Varying a minibinder against a DinB family protein

The target is a DinB family protein from Algoriphagus.

Target sequence: MKEAMLEMLVQAELTSSNLQQVQDEHWNWKLNAESNSIGFILLHMGEIVNLFGTFFEIPTEVQNTTMGFEDNGQGKDIQASKALIKKGFSNLKDLIESSEEEYWKGIIFTPFFGEVSRFRLFSHILFHHFHHSGQISAIMKKGREIE

Starting binder sequence: SKEERKALGKLYTKAFQAQRLYQEILAKSKKPEVKRRATEAAFEKLAEIHKEPNVFKAVELAEELIAILKELLAQ

Predicted starting complex, target first:
Amino acid sequence: MKEAMLEMLVQAELTSSNLQQVQDEHWNWKLNAESNSIGFILLHMGEIVNLFGTFFEIPTEVQNTTMGFEDNGQGKDIQASKALIKKGFSNLKDLIESSEEEYWKGIIFTPFFGEVSRFRLFSHILFHHFHHSGQISAIMKKGREIE
Amino acid sequence: SKEERKALGKLYTKAFQAQRLYQEILAKSKKPEVKRRATEAAFEKLAEIHKEPNVFKAVELAEELIAILKELLAQ
Repeated sequence: MKEAMLEMLVQAELTSSNLQQVQDEHWNWKLNAESNSIGFILLHMGEIVNLFGTFFEIPTEVQNTTMGFEDNGQGKDIQASKALIKKGFSNLKDLIESSEEEYWKGIIFTPFFGEVSRFRLFSHILFHHFHHSGQISAIMKKGREIE
Repeated sequence: SKEERKALGKLYTKAFQAQRLYQEILAKSKKPEVKRRATEAAFEKLAEIHKEPNVFKAVELAEELIAILKELLAQ
């Protein structure tokens, strides 16, 4: 299980490498007037991977400014958002390397998902990351700055 | 509305806070009845929040859950 989970993190980092093309100037690009900007989505990716650390007893000072909130430009600092993403995946890697299979099979109660295994939550973090990476890729190809 | 969007964001923020407090109770409490009460409170308040159509009232319910969990953590 540990090596498979680490390989899944390598795949997530490869997707994050594709986000390296995102520059500071792209922060307010959107698919249309009703969609979120690249900056907001990237910040949201960084916030969630750190905040979901609470399911694994990983402490964080990251605050939620995106989930449930309107895009008001809170993702302007592209580099800060990239750093949050890197930090969150580093914490997950450290946890996987220092934990046993029984930890990941463990069932916990959560407000968001009910009773689920820690592995199920890890899988959700990866699907969340890939989903939003796809959104950003679409905006990079077909989006534009919209006021 | 903008006020409703802000309240929705608050609601998710309170949910993360409640999760943190709940896990802390499970990890640190040595009293099985405190852990059971925390689980019951989380289940009951979450059900109320999911059924509540008014997001401002849902935030109040989440704040009540947080208050209950903080009290239990102190025991």

Every structure and effect described here comes from comparing computer predictions of the complex, and none has been measured.

The first candidate, R5H/T13S/H50F, is expected to leave affinity about where it is. In the starting binder, R5 on helix 1 rests against target E70, T13 hydrogen bonds to target N64, and H50 on helix 2 only grazes target P111. The candidate cannot be placed reliably on the target, so what the new side chains do is unknown. The starting design stays.

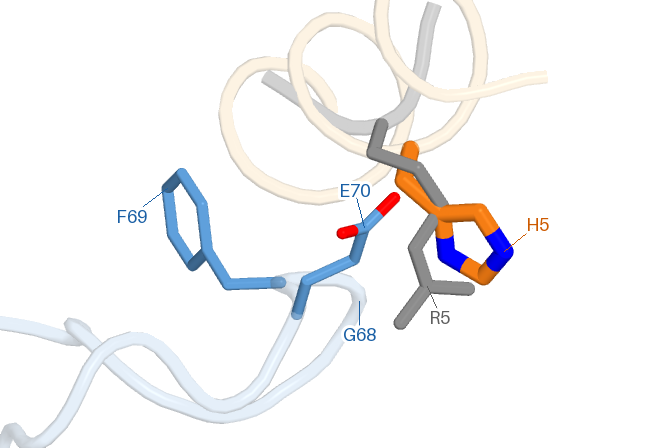
Binder mutation R5H near target G68, F69 and E70, with the old side chain in gray, the new one in orange and the target's residues in blue. Each close-up shows one of several predicted models, with close polar atoms joined by dashes; some don't hold up in repeat predictions, and the text doesn't count them.

Y22H/L46G brings no clear change in predicted affinity. Binder Y22 originally lies against target F109, and binder L46 against F109 and P111. Both mutations remove nonpolar surface, but the modelled arrangement is too uncertain to explain why this costs so little. Neither is kept.

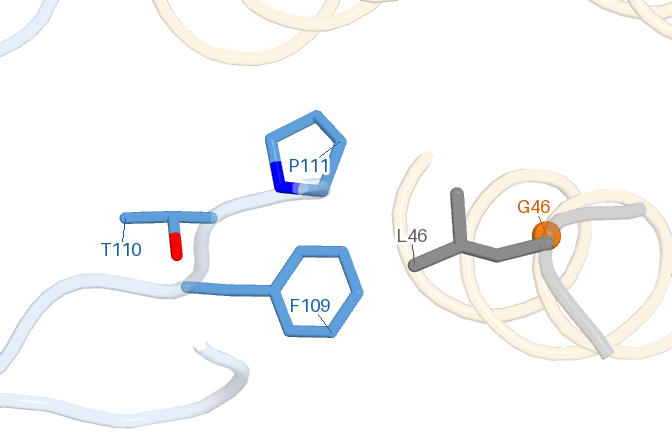
Binder mutation L46G, with the variant laid onto the earlier design's pose beside target F109, T110 and P111.

R5I/L46I gives a predicted loss of affinity. It removes the binder's positive charge beside target E70 and moves the branch point of the side chain facing target F109 and P111. Either could matter, but there is no dependable model of the new contacts. The starting design remains the best so far.

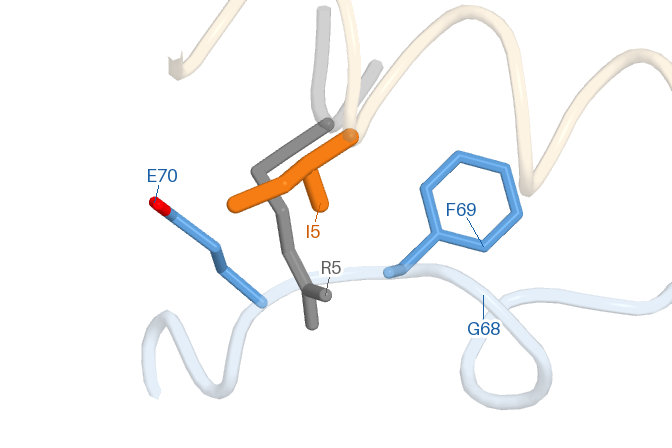
Binder mutation R5I beside target G68, F69 and E70.

L46F, made alone, is expected to enhance affinity greatly. Where leucine touches target F109 and P111, phenylalanine lies along F109, T110 and P111. Aromatic rings pack well against proline and against one another, so the broader side chain probably covers this loop better.

Helix 1 of the binder adjusts too. Q19 leaves target P111 to pack against target T54 and hydrogen bond to its backbone, R20 trades its contact with T54 for a hydrogen bond to the backbone of target T60, and F16 loses touch with target N64. Some of the benefit may come from this resettling. L46F is carried forward.

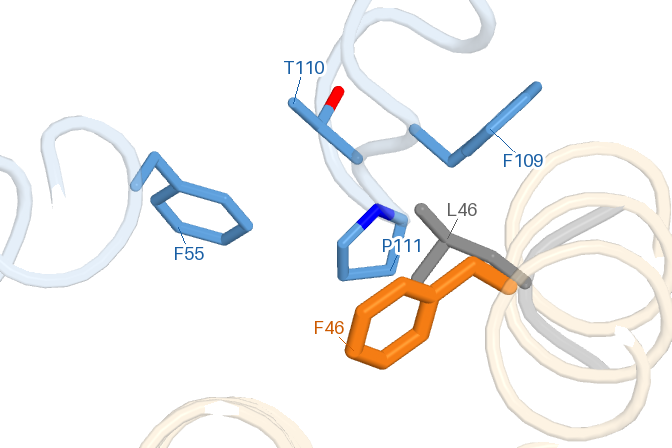
Binder mutation L46F, with the old binder laid onto the new pose beside target F55, F109, T110 and P111.

Adding A15V/Q23N produces a large predicted gain. Binder A15 touches only target F112, whereas valine reaches P111 as well. Binder N23 keeps the contact that glutamine makes with target E57 and adds a hydrogen bond to the backbone of target T54. A little more nonpolar bulk at one site and a shorter amide at the other both look useful, though their shares cannot be separated. Both join L46F in the best design so far.

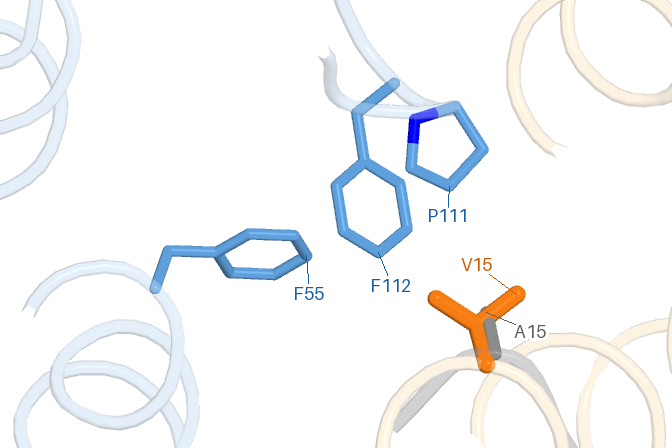
Binder mutation A15V with target F55, P111 and F112.

H50F is expected to reduce affinity. In the best design so far, binder H50 sits against target P111, F113 and G114 and hydrogen bonds to the backbone of P111. Phenylalanine keeps those neighbours and adds target F112, but it has no ring nitrogen with which to make the bond. The polar interaction seems to be worth more than the extra packing, and H50 stays. The same mutation was part of the neutral first candidate, but in the starting design H50 has little contact to lose.

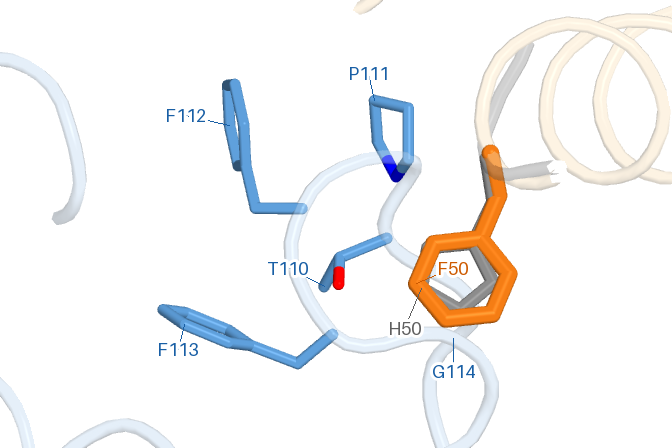
Binder mutation H50F along the target loop from T110 to G114.

With R20K/A42V/F43K, the outcome is a predicted gain. Binder R20 hydrogen bonds to the backbones of target T60 and V62; lysine keeps the V62 bond and leans on target T54. On helix 2, A42 has no consistent partner, while valine reaches target F109. Binder position 43 touches F109 as either phenylalanine or lysine. The new valine contact is a plausible contributor, but none of the three mutations is tested alone. All are carried forward.

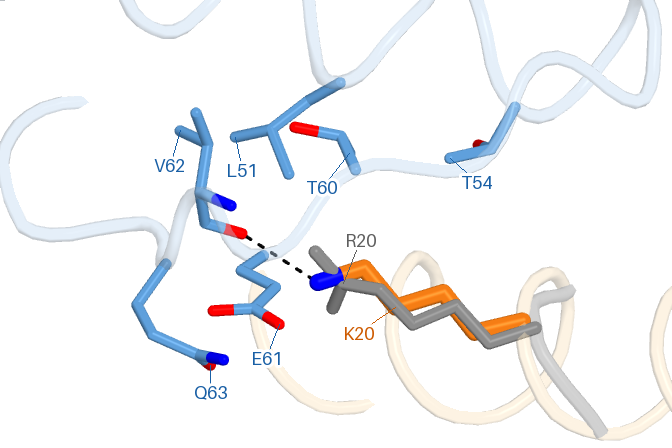
Binder mutation R20K with target L51, T54 and the stretch from T60 to Q63.

A predicted loss follows from G9S/N23R/F46Y. Binder S9 settles against target G68 and F69, which glycine only brushes. Binder R23 stays against target E57 but bonds to the backbone of target F56 instead of T54, while binder Q19 picks up a bond to the T54 backbone. Tyrosine at binder position 46 meets the same target residues as phenylalanine: F55, F109, T110 and P111. These contacts offer no clear cause for the loss, and the candidate is set aside.

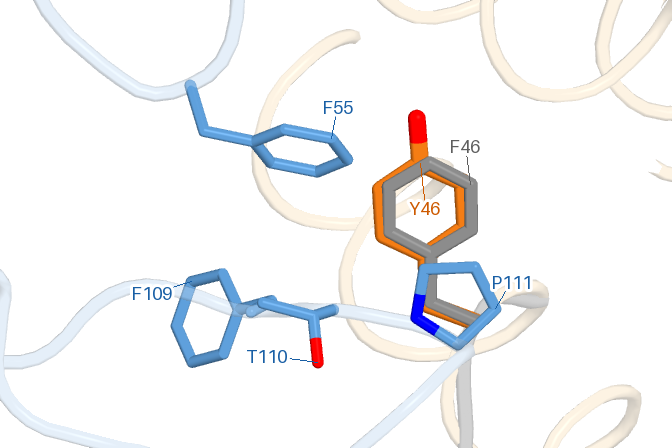
Binder mutation F46Y among target F55, F109, T110 and P111.

K10F makes little difference to expected affinity. The binder's lysine is only just in reach of target F69, and phenylalanine packs against it. Pairing two aromatic rings looks attractive, but this contact may be too peripheral to matter. K10 is retained.

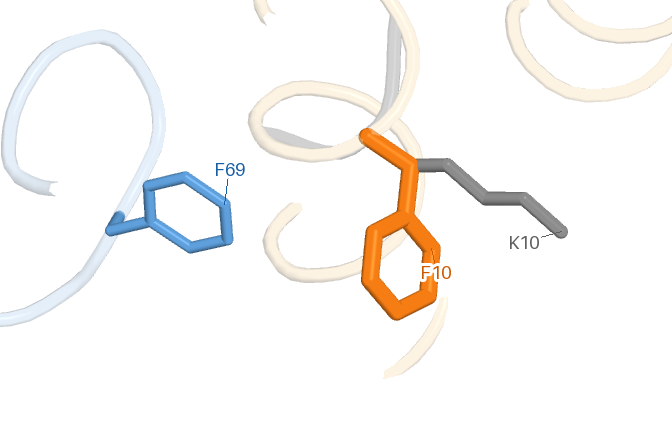
Binder mutation K10F next to target F69.

Predicted affinity also holds about level with Y12Q/I49V. Binder Y12 covers target M67, G68 and F112, and glutamine keeps only M67. Binder position 49 touches target P111 with either side chain. A new backbone-to-backbone hydrogen bond between binder G9 and target G68 may offset the loss of the ring. The best design so far is unchanged.

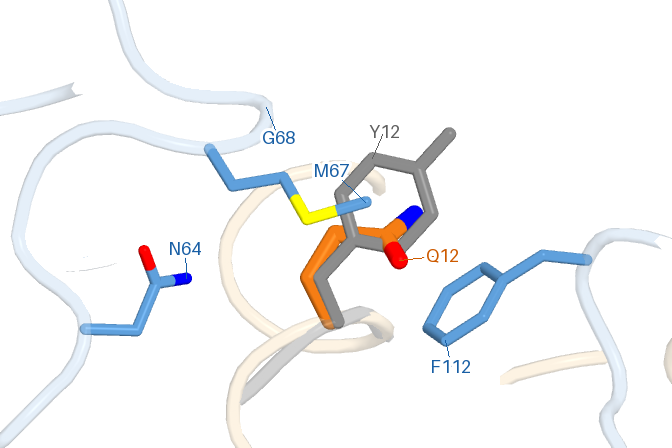
Binder mutation Y12Q with target N64, M67, G68 and F112.

K43A/F46L is expected to reduce affinity. Alanine at binder position 43 still touches target F109. Leucine at 46 holds on to target F109, T110 and P111 but no longer reaches F55, and binder V15 loses target F112. The result agrees with the earlier effect of L46F alone and suggests that the ring helps seat the binder, although K43A may share the blame. Neither mutation is kept.

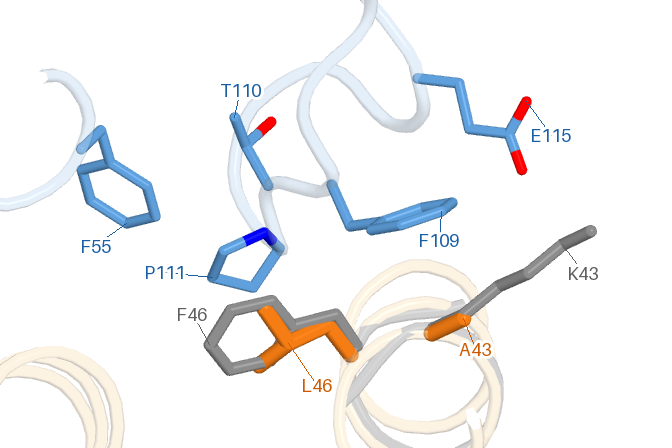
Binder mutations F46L and K43A with target F55, F109, T110, P111 and E115.

For F16Y/N23T/F46Q, the predicted loss is large. Binder F16 sits in a nonpolar cluster formed by target L51, F52, F55, M67 and F112. Tyrosine brings a hydroxyl to this site, losing F55 and gaining N64. Glutamine at binder position 46 keeps target T110 and P111 but gives up both aromatic partners, F55 and F109. Binder T23 preserves the contacts of asparagine and adds target P59.

Elsewhere, binder L26 meets target E57, but binder L8 parts from target G68, and binder Q19 and K20 from target T54. Placing polar groups at two nonpolar sites is the likely problem, since such groups must shed water to be buried, though no single mutation is isolated. The candidate is dropped.

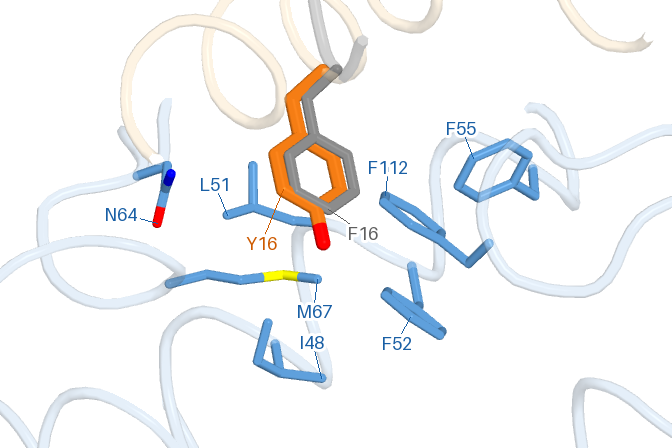
Binder mutation F16Y among target I48, L51, F52, F55, N64, M67 and F112.

R5K/F46W leaves predicted affinity much the same. Binder R5 hydrogen bonds to the backbones of target G68 and F69 and lies against E70, whereas lysine only skims G68 and E70. Binder W46 covers target F109, T110 and P111 without touching F55, and the backbone bond between binder G9 and target G68 appears again. A different large ring thus seems acceptable at 46, even without the F55 contact. R5 and F46 stay.

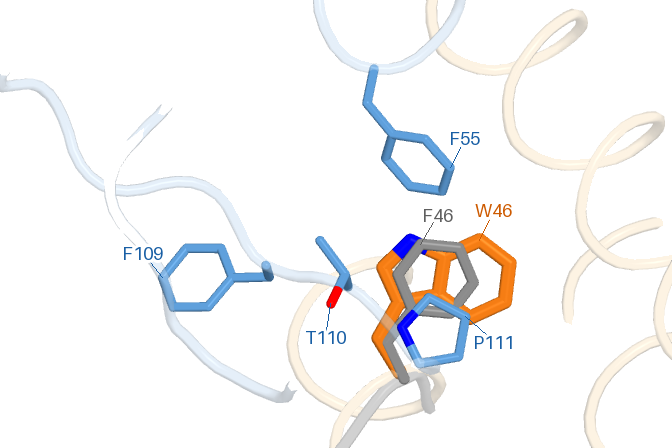
Binder mutation F46W against target F55, F109, T110 and P111.

No appreciable shift in affinity is expected from T13N. Asparagine preserves the binder's hydrogen bond to target N64 and also touches target F69. In addition, binder F16 reaches N64 and binder Q19 bonds to the backbone of target T54. The extra contacts bring no evident benefit, and either small polar residue appears to serve. T13 is kept.

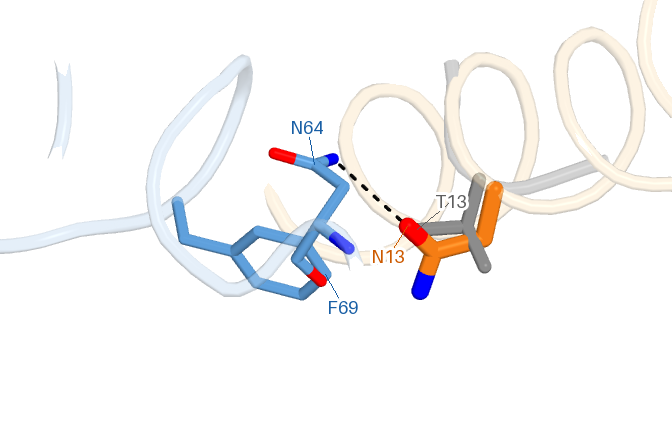
Binder mutation T13N beside target N64 and F69.

L8I/K10L/F46Y is predicted to be roughly neutral. Binder I8 makes a fainter contact with target G68 than leucine does, and binder L10, like lysine, hardly meets target F69. Y46 again keeps all the partners of phenylalanine. Tyrosine therefore looks tolerable here, which hints that the predicted loss with G9S/N23R/F46Y owes more to its other mutations, or to the combination. Nothing is carried forward from this candidate.

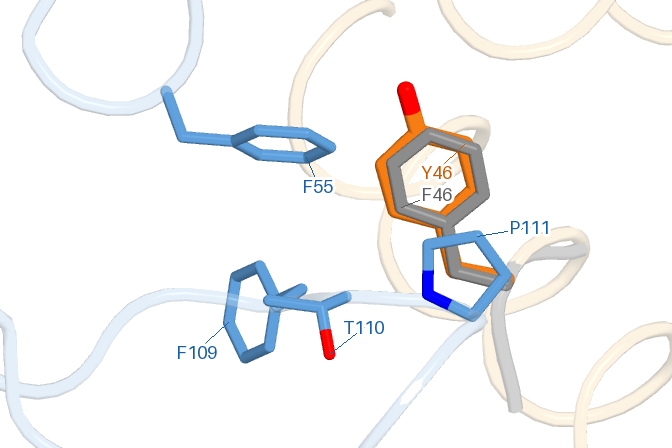
Binder mutation F46Y facing target F55, F109, T110 and P111.

V15M/F16L is expected to reduce affinity sharply. Binder M15 touches target P111 and F112, as valine does, but binder L16 retains only target L51, losing F52, F55, M67 and F112. The disruption spreads: binder K20 loses its bond to target V62, binder F46 leaves target F55, and binder I49 leaves target P111. Leucine probably cannot fill the space that the ring occupies, and the longer methionine may also push the surfaces apart. V15 and F16 remain.

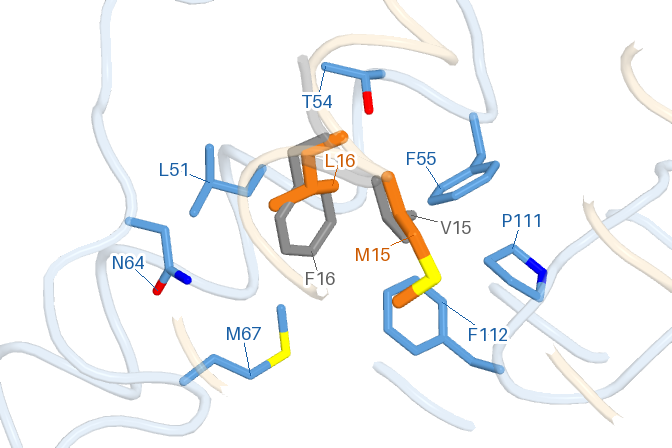
Binder mutations F16L and V15M with target L51, T54, F55, N64, M67, P111 and F112.

A large predicted loss also comes with V15L/K43F/H50S. Binder L15 still meets target P111 and F112, and binder F43 still meets target F109. Serine at binder position 50, however, scarcely reaches P111, giving up histidine's backbone hydrogen bond and its packing against target F113 and G114. Binder F46 and I49 again lose target F55 and P111, respectively.

The missing histidine is a reasonable suspect, given the result of H50F alone. Yet both candidates that enlarge V15 lose the same contacts on helix 2, so crowding at 15 may contribute, and an effect of K43F cannot be excluded. The candidate is not adopted.

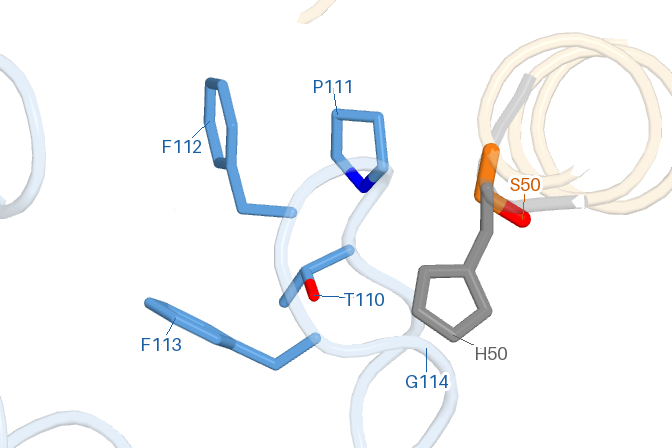
Binder mutation H50S beside target T110, P111, F112, F113 and G114.

With K20M, expected affinity is essentially unchanged. Methionine rests on target T54 as the binder's lysine does, but cannot donate the hydrogen bond to the backbone of target V62. Neither that bond nor the positive charge appears essential. K20 stays.

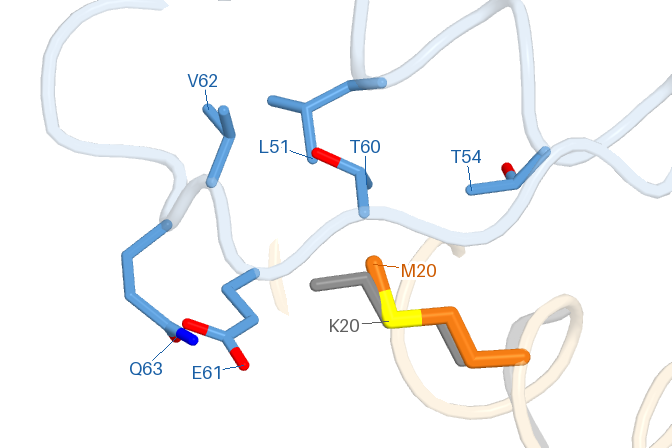
Binder mutation K20M near target L51, T54 and the stretch from T60 to Q63.

The best design overall is A15V/R20K/Q23N/A42V/F43K/L46F. It shows a large predicted gain in affinity over the starting binder, and its interface is modelled with confidence.

Final binder sequence: SKEERKALGKLYTKVFQAQKLYNEILAKSKKPEVKRRATEAVKEKFAEIHKEPNVFKAVELAEELIAILKELLAQ

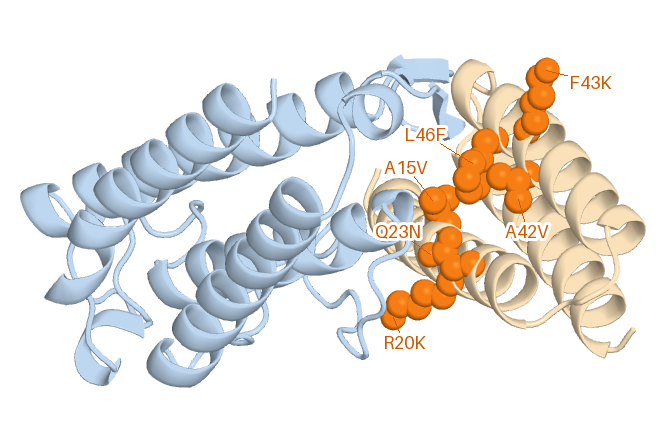
The whole final complex, with the target in pale blue, the binder in pale orange and the side chains that differ from the start as orange spheres.

Against this target, the predictions favor a binder with an aromatic anchor on each of its two contacting helices. On helix 1, F16 fills the cluster of target L51, F52, F55, M67 and F112; both candidates that replace it fare much worse, though each carries other mutations. On helix 2, F46 spans target F55 and the loop from F109 to P111. Tyrosine and tryptophan appear acceptable at 46, whereas leucine is disfavored, and isoleucine and glutamine occur only in candidates with predicted losses.

Around these anchors, the predictions favor close packing on the target loop from F109 to G114, together with hydrogen bonds to the target's backbone. Binder H50 supplies both, and a purely nonpolar ring does not replace it. With less certainty, because they arrive in combinations, the favored residues include a compact valine at 15 against target P111 and F112, another at 42 against target F109, and a short polar asparagine at 23 that bonds to the backbone of target T54.

Binder positions 10, 13 and 20 each accept a single substitution with little predicted effect, and 5, 8, 12 and 49 show some latitude in combinations. The changes to avoid are removing the ring at 46, shrinking F16 or making it more polar, giving up the hydrogen bond of H50 and, probably, putting anything larger than valine at 15.